# Substitutions in a minibinder for a tail assembly chaperone

The target was a tail assembly chaperone from Micrococcales.

Target sequence: MSDTKTVPAGAKKPQDHKPKTETEDGKRVVEVRGEKFTIEADAFDDFELLDDLSALEDGDATKLPGVLRRLVGKDQYAQALDLARDEDTGRVSIEAGAELVSDMLGAAAPN

Starting minibinder: SEFLRIRDRLIELYNEYRRGPSEEAREAFRREFREFRRLRASTEPSEEEREIILEILIIAAAFIMPVVVVRLKRARQ

Computed backbone of the complex, before any changes:
């Protein structure tokens, strides 16, 4: 793929727009729901992550917290969970957690 | 590279599934990923191909979660 699809000639943006965060030595910086997270590329070379994802596909939702933790690491886990927290109940429902993990993985995936 | 073609096809199917979940798109994704596994088993990847392979693994992981979300919503009925 080229680095951009086309160079649009019509709608100019100011040249001061900031570049997207680049990968650095196997790290990806992603933006999810307005917040940035660093995801180690090595996280995807992980049998336990793969096992947890397979279990999720088979219906074992108890693997969701572990998948999130493996994706973002222990230091970013609380920040990530807060994105899915219900403001009224204070809880992160299973469905909201699954949607969050889906957003995280989609943001890390190539476009 | 054949890995690049597979990656691009998997991305297309992932985006299609997100727009409208269907068993047809899910099965197409699974077929393409099986093709990847066959190619990976028979090919010693170059350094450049290893990056593409990592991207394939990421998109395959990413595809699982929309499936999980659909199933969770279905289970609430």
């Amino acid at each position: 793929m080229s680095d951009t699809k086309t160079v649009p000639a019509g709608a100019k943006k100011p040249q001061d727009h900031k570049p997207k965060t680049e990968t650095e030595d196997g790290k990806r910086v992603v933006e999810v729901r307005g917040e940035k997270f660093t995801i180690e590329a090595d996280a995807f070379d992980d049998f336990e992550l793969l096992d947890d994802l397979s279990a999720l596909e088979d219906g074992d939702a108890t693997k969701l917290p572990g998948v999130l933790r493996r994706l973002v690491g222990k230091d970013q886990y609380a920040q990530a969970l807060d994105l899915a927290r219900d403001e009224d109940t204070g809880r992160v429902s299973i469905e909201a957690g699954a949607e969050l993990v889906s957003d995280m993985l989609g943001a890390a995936a190539p476009n | 590279s054949e890995f690049l073609r597979i990656r691009d096809r998997l991305i297309e199917l992932y985006n299609e599934y997100r727009r409208g979940p269907s068993e047809e798109a899910r099965e197409a994704f699974r077929r393409e990923f099986r093709e990847f596994r066959r190619l990976r088993a028979s090919t010693e990847p170059s350094e450049e191909e290893r990056e593409i392979i990592l991207e394939i693994l990421i998109i395959a992981a990413a595809f699982i979660m929309p499936v999980v979300v659909v199933r969770l919503k279905r289970a609430r009925q």

Nothing was measured experimentally; all structures and binding effects were computational predictions.

Mutant 1. Binder isoleucine 59 was changed to tyrosine, and valine 68 to methionine. Both lay on helix 3, against target Pro110 and Leu56 respectively. With the starting design as the baseline, the pair sharply lowered predicted affinity, and the start remained the running best. No reliable bound arrangement emerged. One or both larger side chains may have overfilled a site suited to a compact, branched residue.

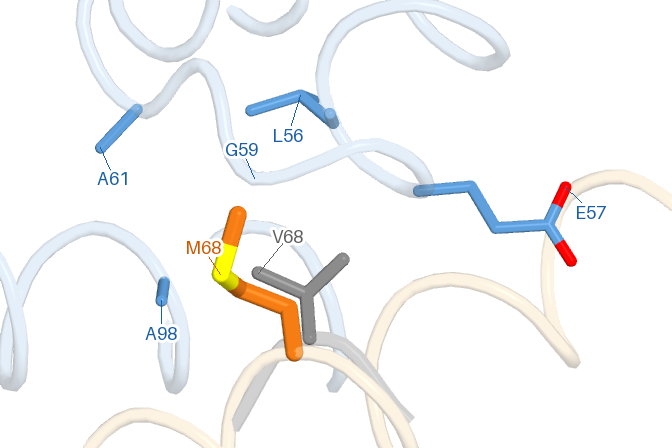
Binder valine 68 to methionine near target Leu56, Glu57 and Ala98, with the old side chain gray, the new one orange and target residues blue. Here and below, any dashes link polar atoms that lie close in one sampled model; a bond that most other predictions lack is treated as absent in the text.

Mutant 2. Binder arginine 7 was changed to leucine, and alanine 62 to proline. Arg7, on helix 1, had no steady partner, while Ala62, on helix 3, rested on target Leu105. The prediction was a far worse binder, which could not be placed on the target with confidence. Proline lacks the amide hydrogen used in helical hydrogen bonding and may have distorted helix 3, although its effect was not isolated.

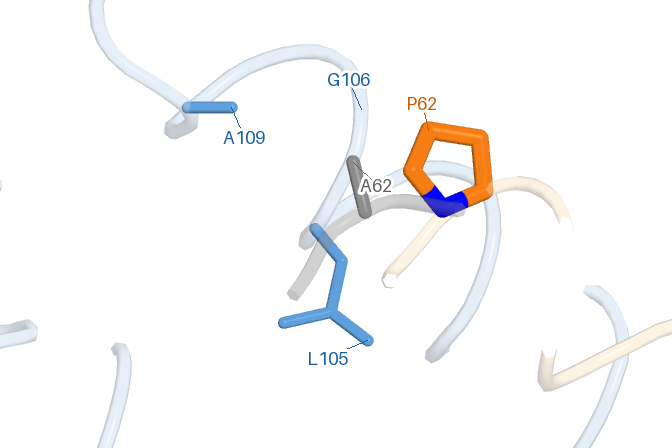
Binder alanine 62 to proline, with target Leu105, Gly106 and Ala109.

Mutant 3. Binder arginine 26 was changed to lysine, and glutamate 55 to arginine. Arg26, on helix 2, grazed target Glu57, and Glu55, on helix 3, lay against target Pro110. The substitutions greatly weakened modelled binding and left the binding mode uncertain. Since lysine preserved the positive charge at 26, the charge reversal at 55 seemed the likelier cause.

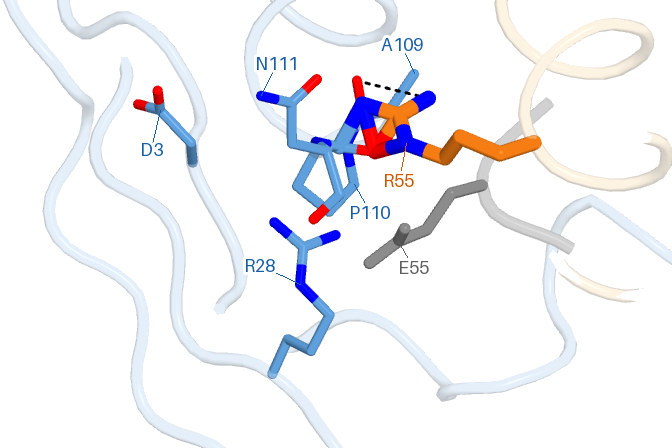
Binder glutamate 55 to arginine, with target Arg28, Ala109, Pro110 and Asn111.

Mutant 4. Binder isoleucine 11 was changed to valine, and arginine 71 to histidine. Ile11, on helix 1, touched target Pro110 and Asn111; Arg71, on helix 3, hydrogen-bonded to the backbone of target Glu57. The pair was expected to leave the complex about as strong as before, and was not kept. Val11 retained both partners, whereas His71 had no steady contact. The hydrogen bond may have mattered little, or the valine may have offset its loss.

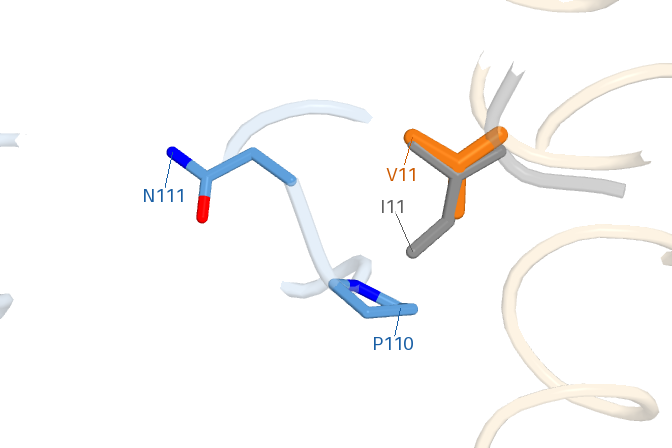
Binder isoleucine 11 to valine, beside target Pro110 and Asn111.

Mutant 5. Binder leucine 72 was changed to tyrosine, and lysine 73 to isoleucine, late in helix 3. Leu72 had covered target Ile94, while Lys73 had touched target Glu95 and formed a salt bridge with Glu99. The changes were predicted to render the binder far less potent than the running best. Tyr72 lay against target Glu57 and hydrogen-bonded to its backbone; Ile73 kept only Glu95. Binder Val69 lost target Glu99, and binder Arg71 lost its hydrogen bond. New salt bridges from binder Arg74 to target Glu95 and Glu99 apparently could not compensate for the disturbed packing.

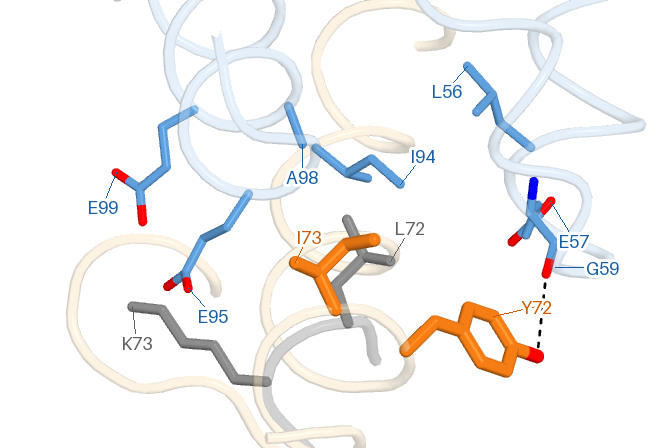
Binder leucine 72 to tyrosine and lysine 73 to isoleucine, with target Glu57, Ile94, Glu95 and Glu99.

Mutant 6. Binder aspartate 8 was changed to asparagine, and methionine 65 to alanine. Asp8, on helix 1, had no regular contact, whereas Met65 reached from helix 3 across target Ala98, Val101 and Ser102. Computed affinity showed a steep decline from the running best. Ala65 reached only Ser102. The loss of methionine's long nonpolar chain probably outweighed packing gained elsewhere, including that of binder Leu54 on target Ala41 and Phe44.

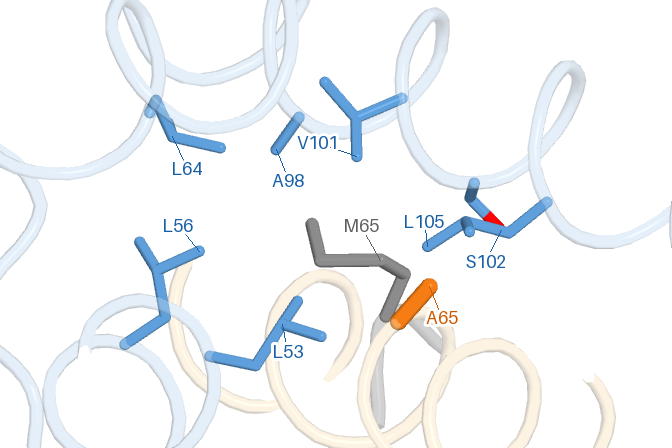
Binder methionine 65 to alanine, with target Leu53, Ala98, Val101, Ser102 and Leu105.

Mutant 7. Binder isoleucine 58 was changed to tryptophan, and valine 68 to tyrosine. On helix 3, Ile58 had met target Phe44 and Ala109, and Val68 had met target Leu56. Against the running best, the pair greatly lowered predicted affinity. Trp58 added target Pro110 and Tyr68 added target Leu64 and Ala98, but binder Ile11 lost Pro110 and binder Ala62 lost Leu105. The rings may have gained their contacts by propping neighbouring surfaces apart.

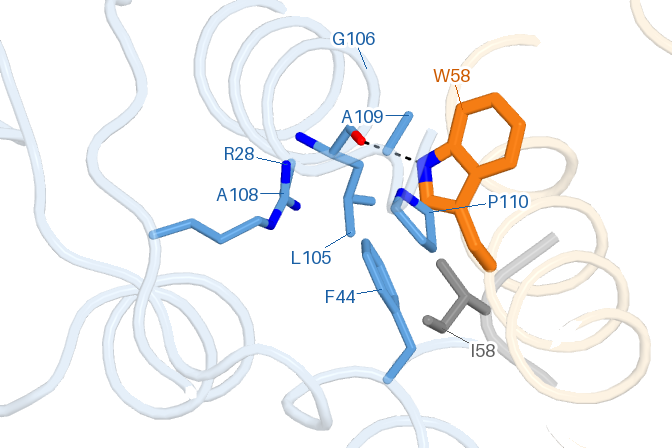
Binder isoleucine 58 to tryptophan, with target Arg28, Phe44, Ala109 and Pro110.

Mutant 8. Binder isoleucine 11 was changed to valine, and lysine 73 to arginine. Ile11 had rested on target Pro110 and Asn111; Lys73 had touched target Glu95 and paired with Glu99. The prediction was a better binder, which became the running best. Val11 kept the same partners, and Arg73 formed salt bridges with both glutamates. Its broad guanidinium group plausibly suited acids one helical turn apart, although a contribution from the valine could not be excluded.

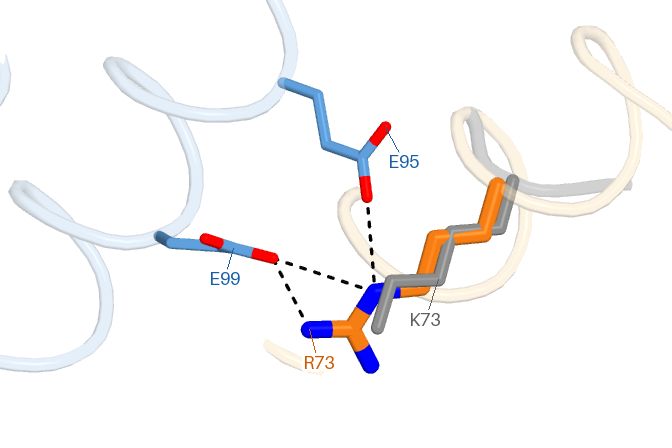
Binder lysine 73 to arginine, beside target Glu95 and Glu99.

Mutant 9. Binder tyrosine 14 was changed to alanine, and valine 68 to isoleucine. Tyr14, on helix 1, brushed target Gly106, and Val68 sat on target Leu56. The substitutions severely weakened predicted binding, and no dependable complex was obtained. As in mutants 1 and 7, position 68 may have lacked room for a larger residue, but removing the tyrosine ring could also have loosened the binder's own fold.

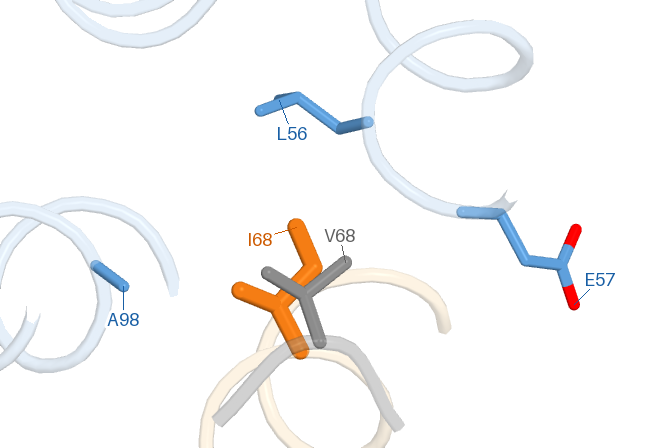
Binder valine 68 to isoleucine, overlaid on the earlier design's pose, with target Leu56, Glu57 and Ala98.

Mutant 10. Binder isoleucine 64 was changed to valine, and methionine 65 to alanine. In the middle of helix 3, Ile64 had contacted target Leu53, and Met65 target Ala98, Val101 and Ser102. The pair was expected to weaken the complex greatly. Val64 held Leu53 and added target Glu57, while Ala65 lost Ala98. Together with mutant 6, this suggested that a methyl group left the site at 65 underfilled, though neither mutant tested it alone.

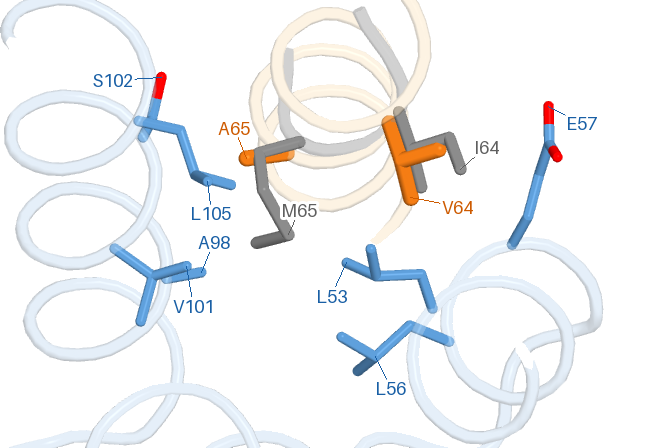
Binder methionine 65 to alanine and isoleucine 64 to valine, with target Leu53, Glu57, Ala98, Val101 and Ser102.

Mutant 11. Binder arginine 18 was changed to asparagine, and alanine 61 to valine. Arg18, on helix 1, had no lasting target contact; Ala61, on helix 3, lightly touched target Phe44, Leu53 and Leu105. In the model, the changes rendered the binder much less potent. Val61 packed against those same residues, and Asn18 remained unengaged. These contacts did not explain the decline, though crowding or valine's low helix propensity may have contributed.

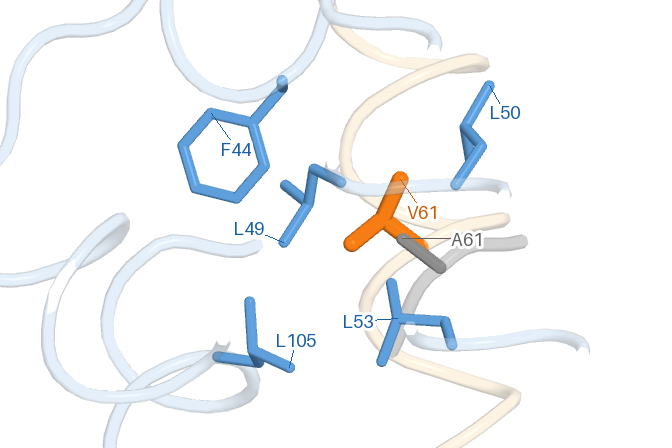
Binder alanine 61 to valine, with target Phe44, Leu53 and Leu105.

Mutant 12. Binder valine 11 was changed to leucine, and arginine 76 to histidine. Val11 had lain against target Pro110 and Asn111, and Arg76, at the end of helix 3, had formed a salt bridge with target Glu95. Predicted affinity declined from the running best. Both new residues only skimmed those partners. Looser packing at 11 and the lost charge pair probably outweighed new contacts from binder Leu57 to target Phe44 and binder Ala61 to target Leu105.

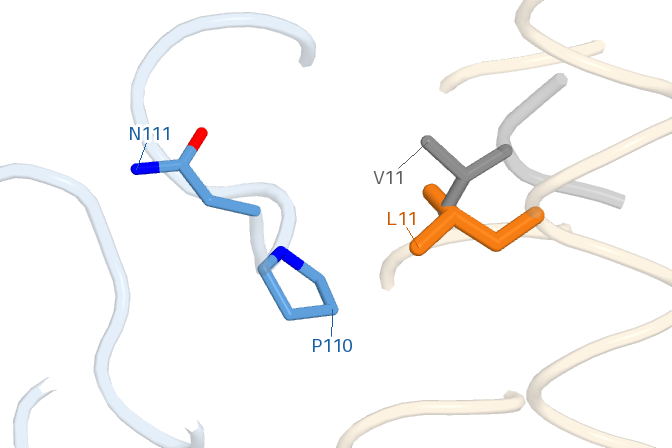
Binder valine 11 to leucine, beside target Pro110 and Asn111.

Mutant 13. Binder valine 11 was changed to threonine, and isoleucine 59 to aspartate. Both had touched target Pro110, and Val11 also target Asn111. Relative to the running best, the pair lowered computed affinity by a wide margin, and the binder's placement became uncertain. A hydroxyl and a carboxylate are costly to remove from water, and the nonpolar proline ring probably offered little in return.

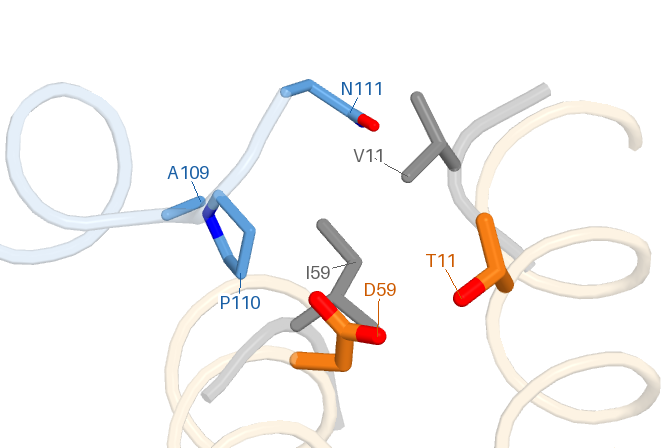
Binder isoleucine 59 to aspartate and valine 11 to threonine, with target Ala109, Pro110 and Asn111.

Mutant 14. Binder arginine 18 was changed to glutamate, and methionine 65 to glutamine. Arg18 had no steady partner, while Met65 spanned target Ala98, Val101 and Ser102. The computed result was a much worse binder, with no well-defined bound position. Glutamine is close to methionine in length, so the site may have required nonpolar character as well as reach. The charge reversal at 18 remained another possible cause.

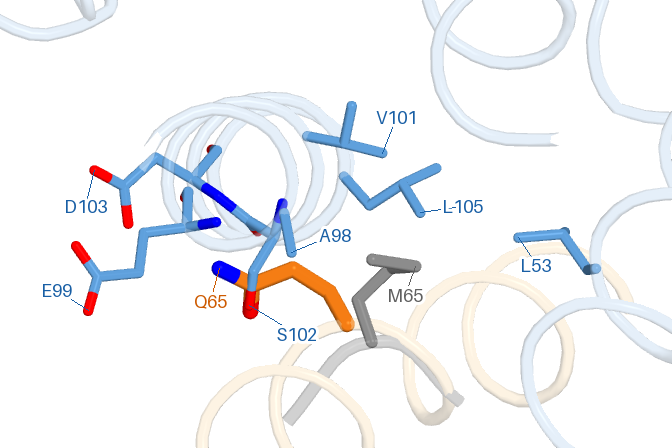
Binder methionine 65 to glutamine, overlaid on the earlier design's pose, with target Ala98, Val101, Ser102 and Leu105.

Mutant 15. Binder arginine 26 was changed to tyrosine, and leucine 57 to arginine. In the running best, Arg26 formed a salt bridge with target Glu57, while binder Leu57, on helix 3, had no stable contact. The substitutions strengthened predicted binding, and both were carried forward. Tyr26 hydrogen-bonded to target Glu57, and binder Arg57 formed a salt bridge with target Asp45. The pair probably helped by engaging another acidic residue without releasing the first.

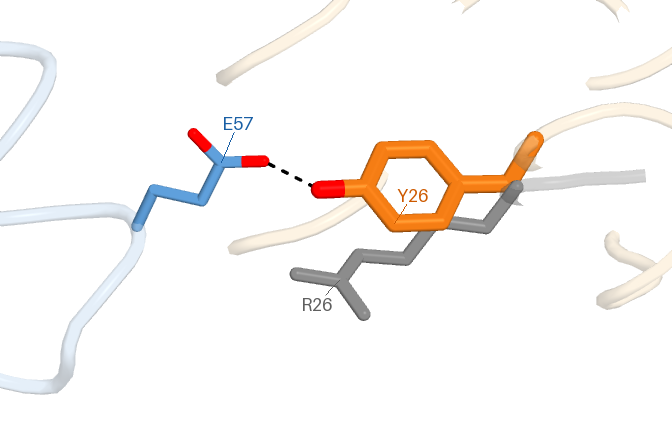
Binder arginine 26 to tyrosine, beside target Glu57.

Mutant 16. Binder tyrosine 14 was changed to asparagine, and alanine 62 to leucine. Tyr14 had grazed target Ser102 and Gly106, and Ala62 had rested on target Leu105. The pair was expected to leave the complex far weaker. Asn14 made no steady contact, while Leu62 touched Leu105 and Gly106. Binder Val69 lost target Ala98, although other contacts appeared, including a salt bridge from binder Arg30 to target Glu57. Leucine may have shifted helix 3, or the missing tyrosine may have supported the fold.

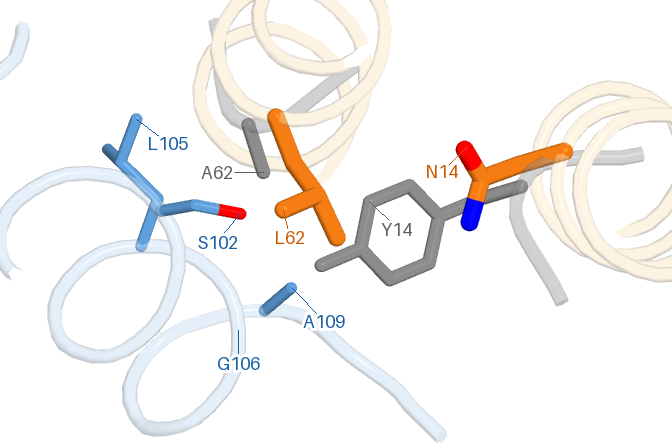
Binder alanine 62 to leucine and tyrosine 14 to asparagine, with target Ser102, Leu105, Gly106 and Ala109.

Mutant 17. Binder isoleucine 58 was changed to methionine, and isoleucine 64 to tyrosine. Ile58 had nestled among target Phe44, Ala108, Ala109 and Pro110, and Ile64 against target Leu53 and Glu57. The changes were predicted to render the binder far less potent. Met58 gained target Arg28 but lost Ala109 and Pro110, and Tyr64 lost Leu53. Binder Arg7 and Val11 also left target Pro110, and binder Tyr26 lost its hydrogen bond. Despite new contacts around target Phe44 and Asp45, the replacements seemed to fit less closely than the isoleucines.

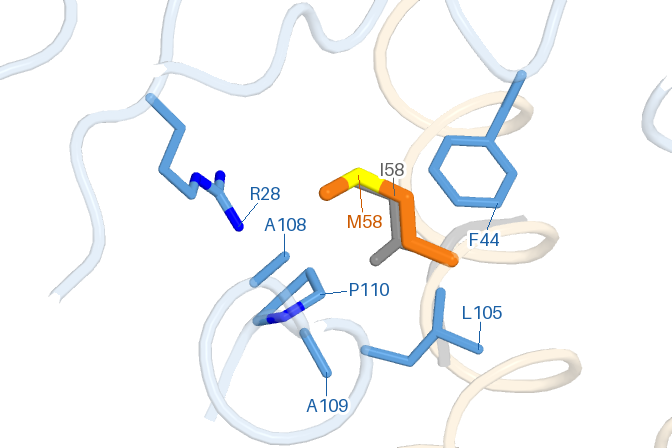
Binder isoleucine 58 to methionine, with target Arg28, Phe44, Ala108, Ala109 and Pro110.

Mutant 18. Binder arginine 7 was changed to glutamate, and alanine 62 to methionine. In the running best, these residues lay against target Pro110 and Leu105 respectively. Modelled affinity showed a large decline, and no trustworthy arrangement of the chains was found. The result fitted a need for a small, helix-compatible residue at 62, as in mutants 2 and 16, although reversing the charge at 7 could also have been harmful.

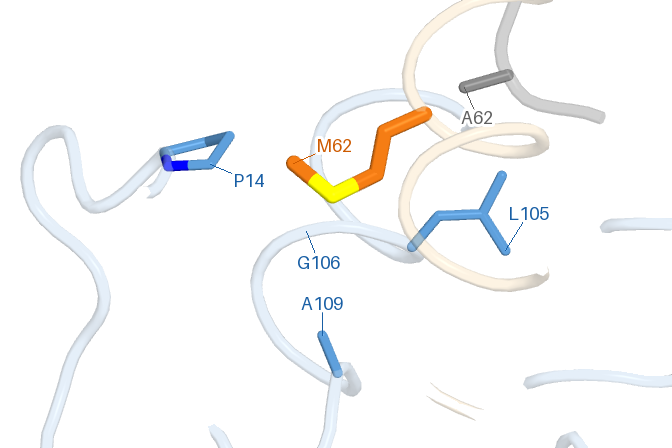
Binder alanine 62 to methionine, with target Leu105, Gly106 and Ala109.

Mutant 19. Binder isoleucine 59 was changed to valine, and proline 66 to leucine. Ile59 had contacted target Pro110, and Pro66, within helix 3, had just reached target Ser102. With the running best as the baseline, the pair raised predicted affinity and was kept. Val59 settled on target Ala109, while Leu66 still only brushed Ser102. Binder Leu54 and Arg57 gained packing on target Phe44, and binder Ile58 on target Arg28. Removing the proline may have regularised the helix, and the smaller valine may have eased its approach; the effects were not separated.

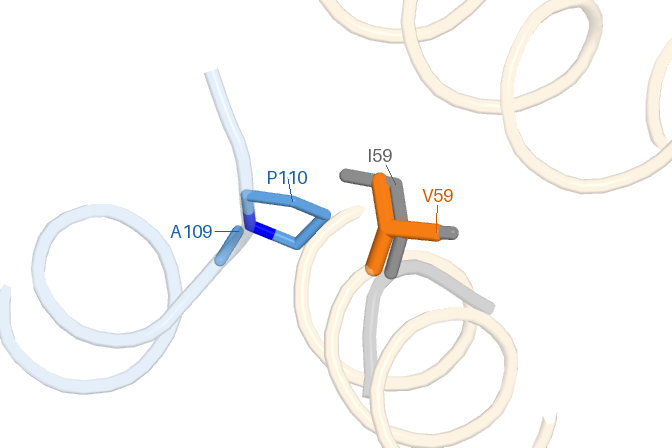
Binder isoleucine 59 to valine, beside target Ala109 and Pro110.

Mutant 19 was the best design overall and was predicted to bind far better than the start. It carried Val11 and Arg73 from mutant 8, Tyr26 and Arg57 from mutant 15, and its own Val59 and Leu66.

Final minibinder: SEFLRIRDRLVELYNEYRRGPSEEAYEAFRREFREFRRLRASTEPSEEEREIILEIRIVAAAFIMLVVVVRLRRARQ

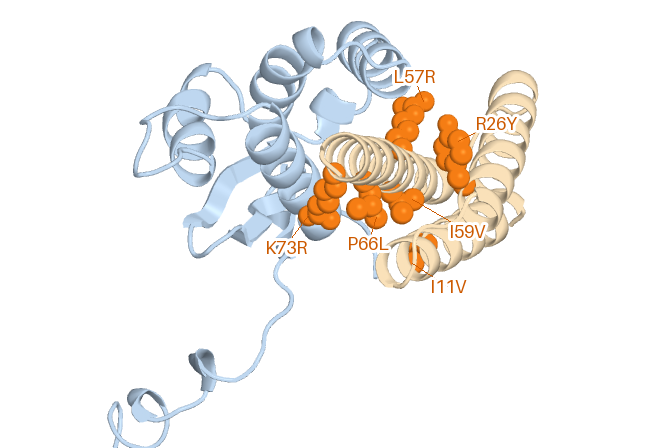
The whole final complex, with the target pale blue, the binder pale orange and side chains that differ from the start as orange spheres.

The predictions favored a binder whose helix 3 presented a closely fitted nonpolar face. At its centre, the long Met65 reached target Leu53, Ala98, Val101, Ser102 and Leu105, with the small binder Ala61 and Ala62 also against Leu105. Branched aliphatic residues surrounded them: binder Ile58 on target Phe44, Ile64 on Leu53, Val68 on Leu56, Val69 on Ala98 and Leu72 on Ile94. Compact valines at binder positions 11 and 59 suited the target's Pro110 and Ala109, and the favored helix had leucine in place of proline at 66.

Around this face, the predictions favored partners for the target's acids: binder Arg57 for Asp45, Tyr26 for Glu57, Arg73 for Glu95 and Glu99, and Arg76 for Glu95. Because substitutions came in pairs, preferences at single positions remained inferences. Within that limit, the predictions argued against added bulk at binder positions 58, 61, 62, 64 and 68, a short or polar residue at 65, polar groups at 11 and 59, a positive charge at 55, and removal of Tyr14 or Arg18.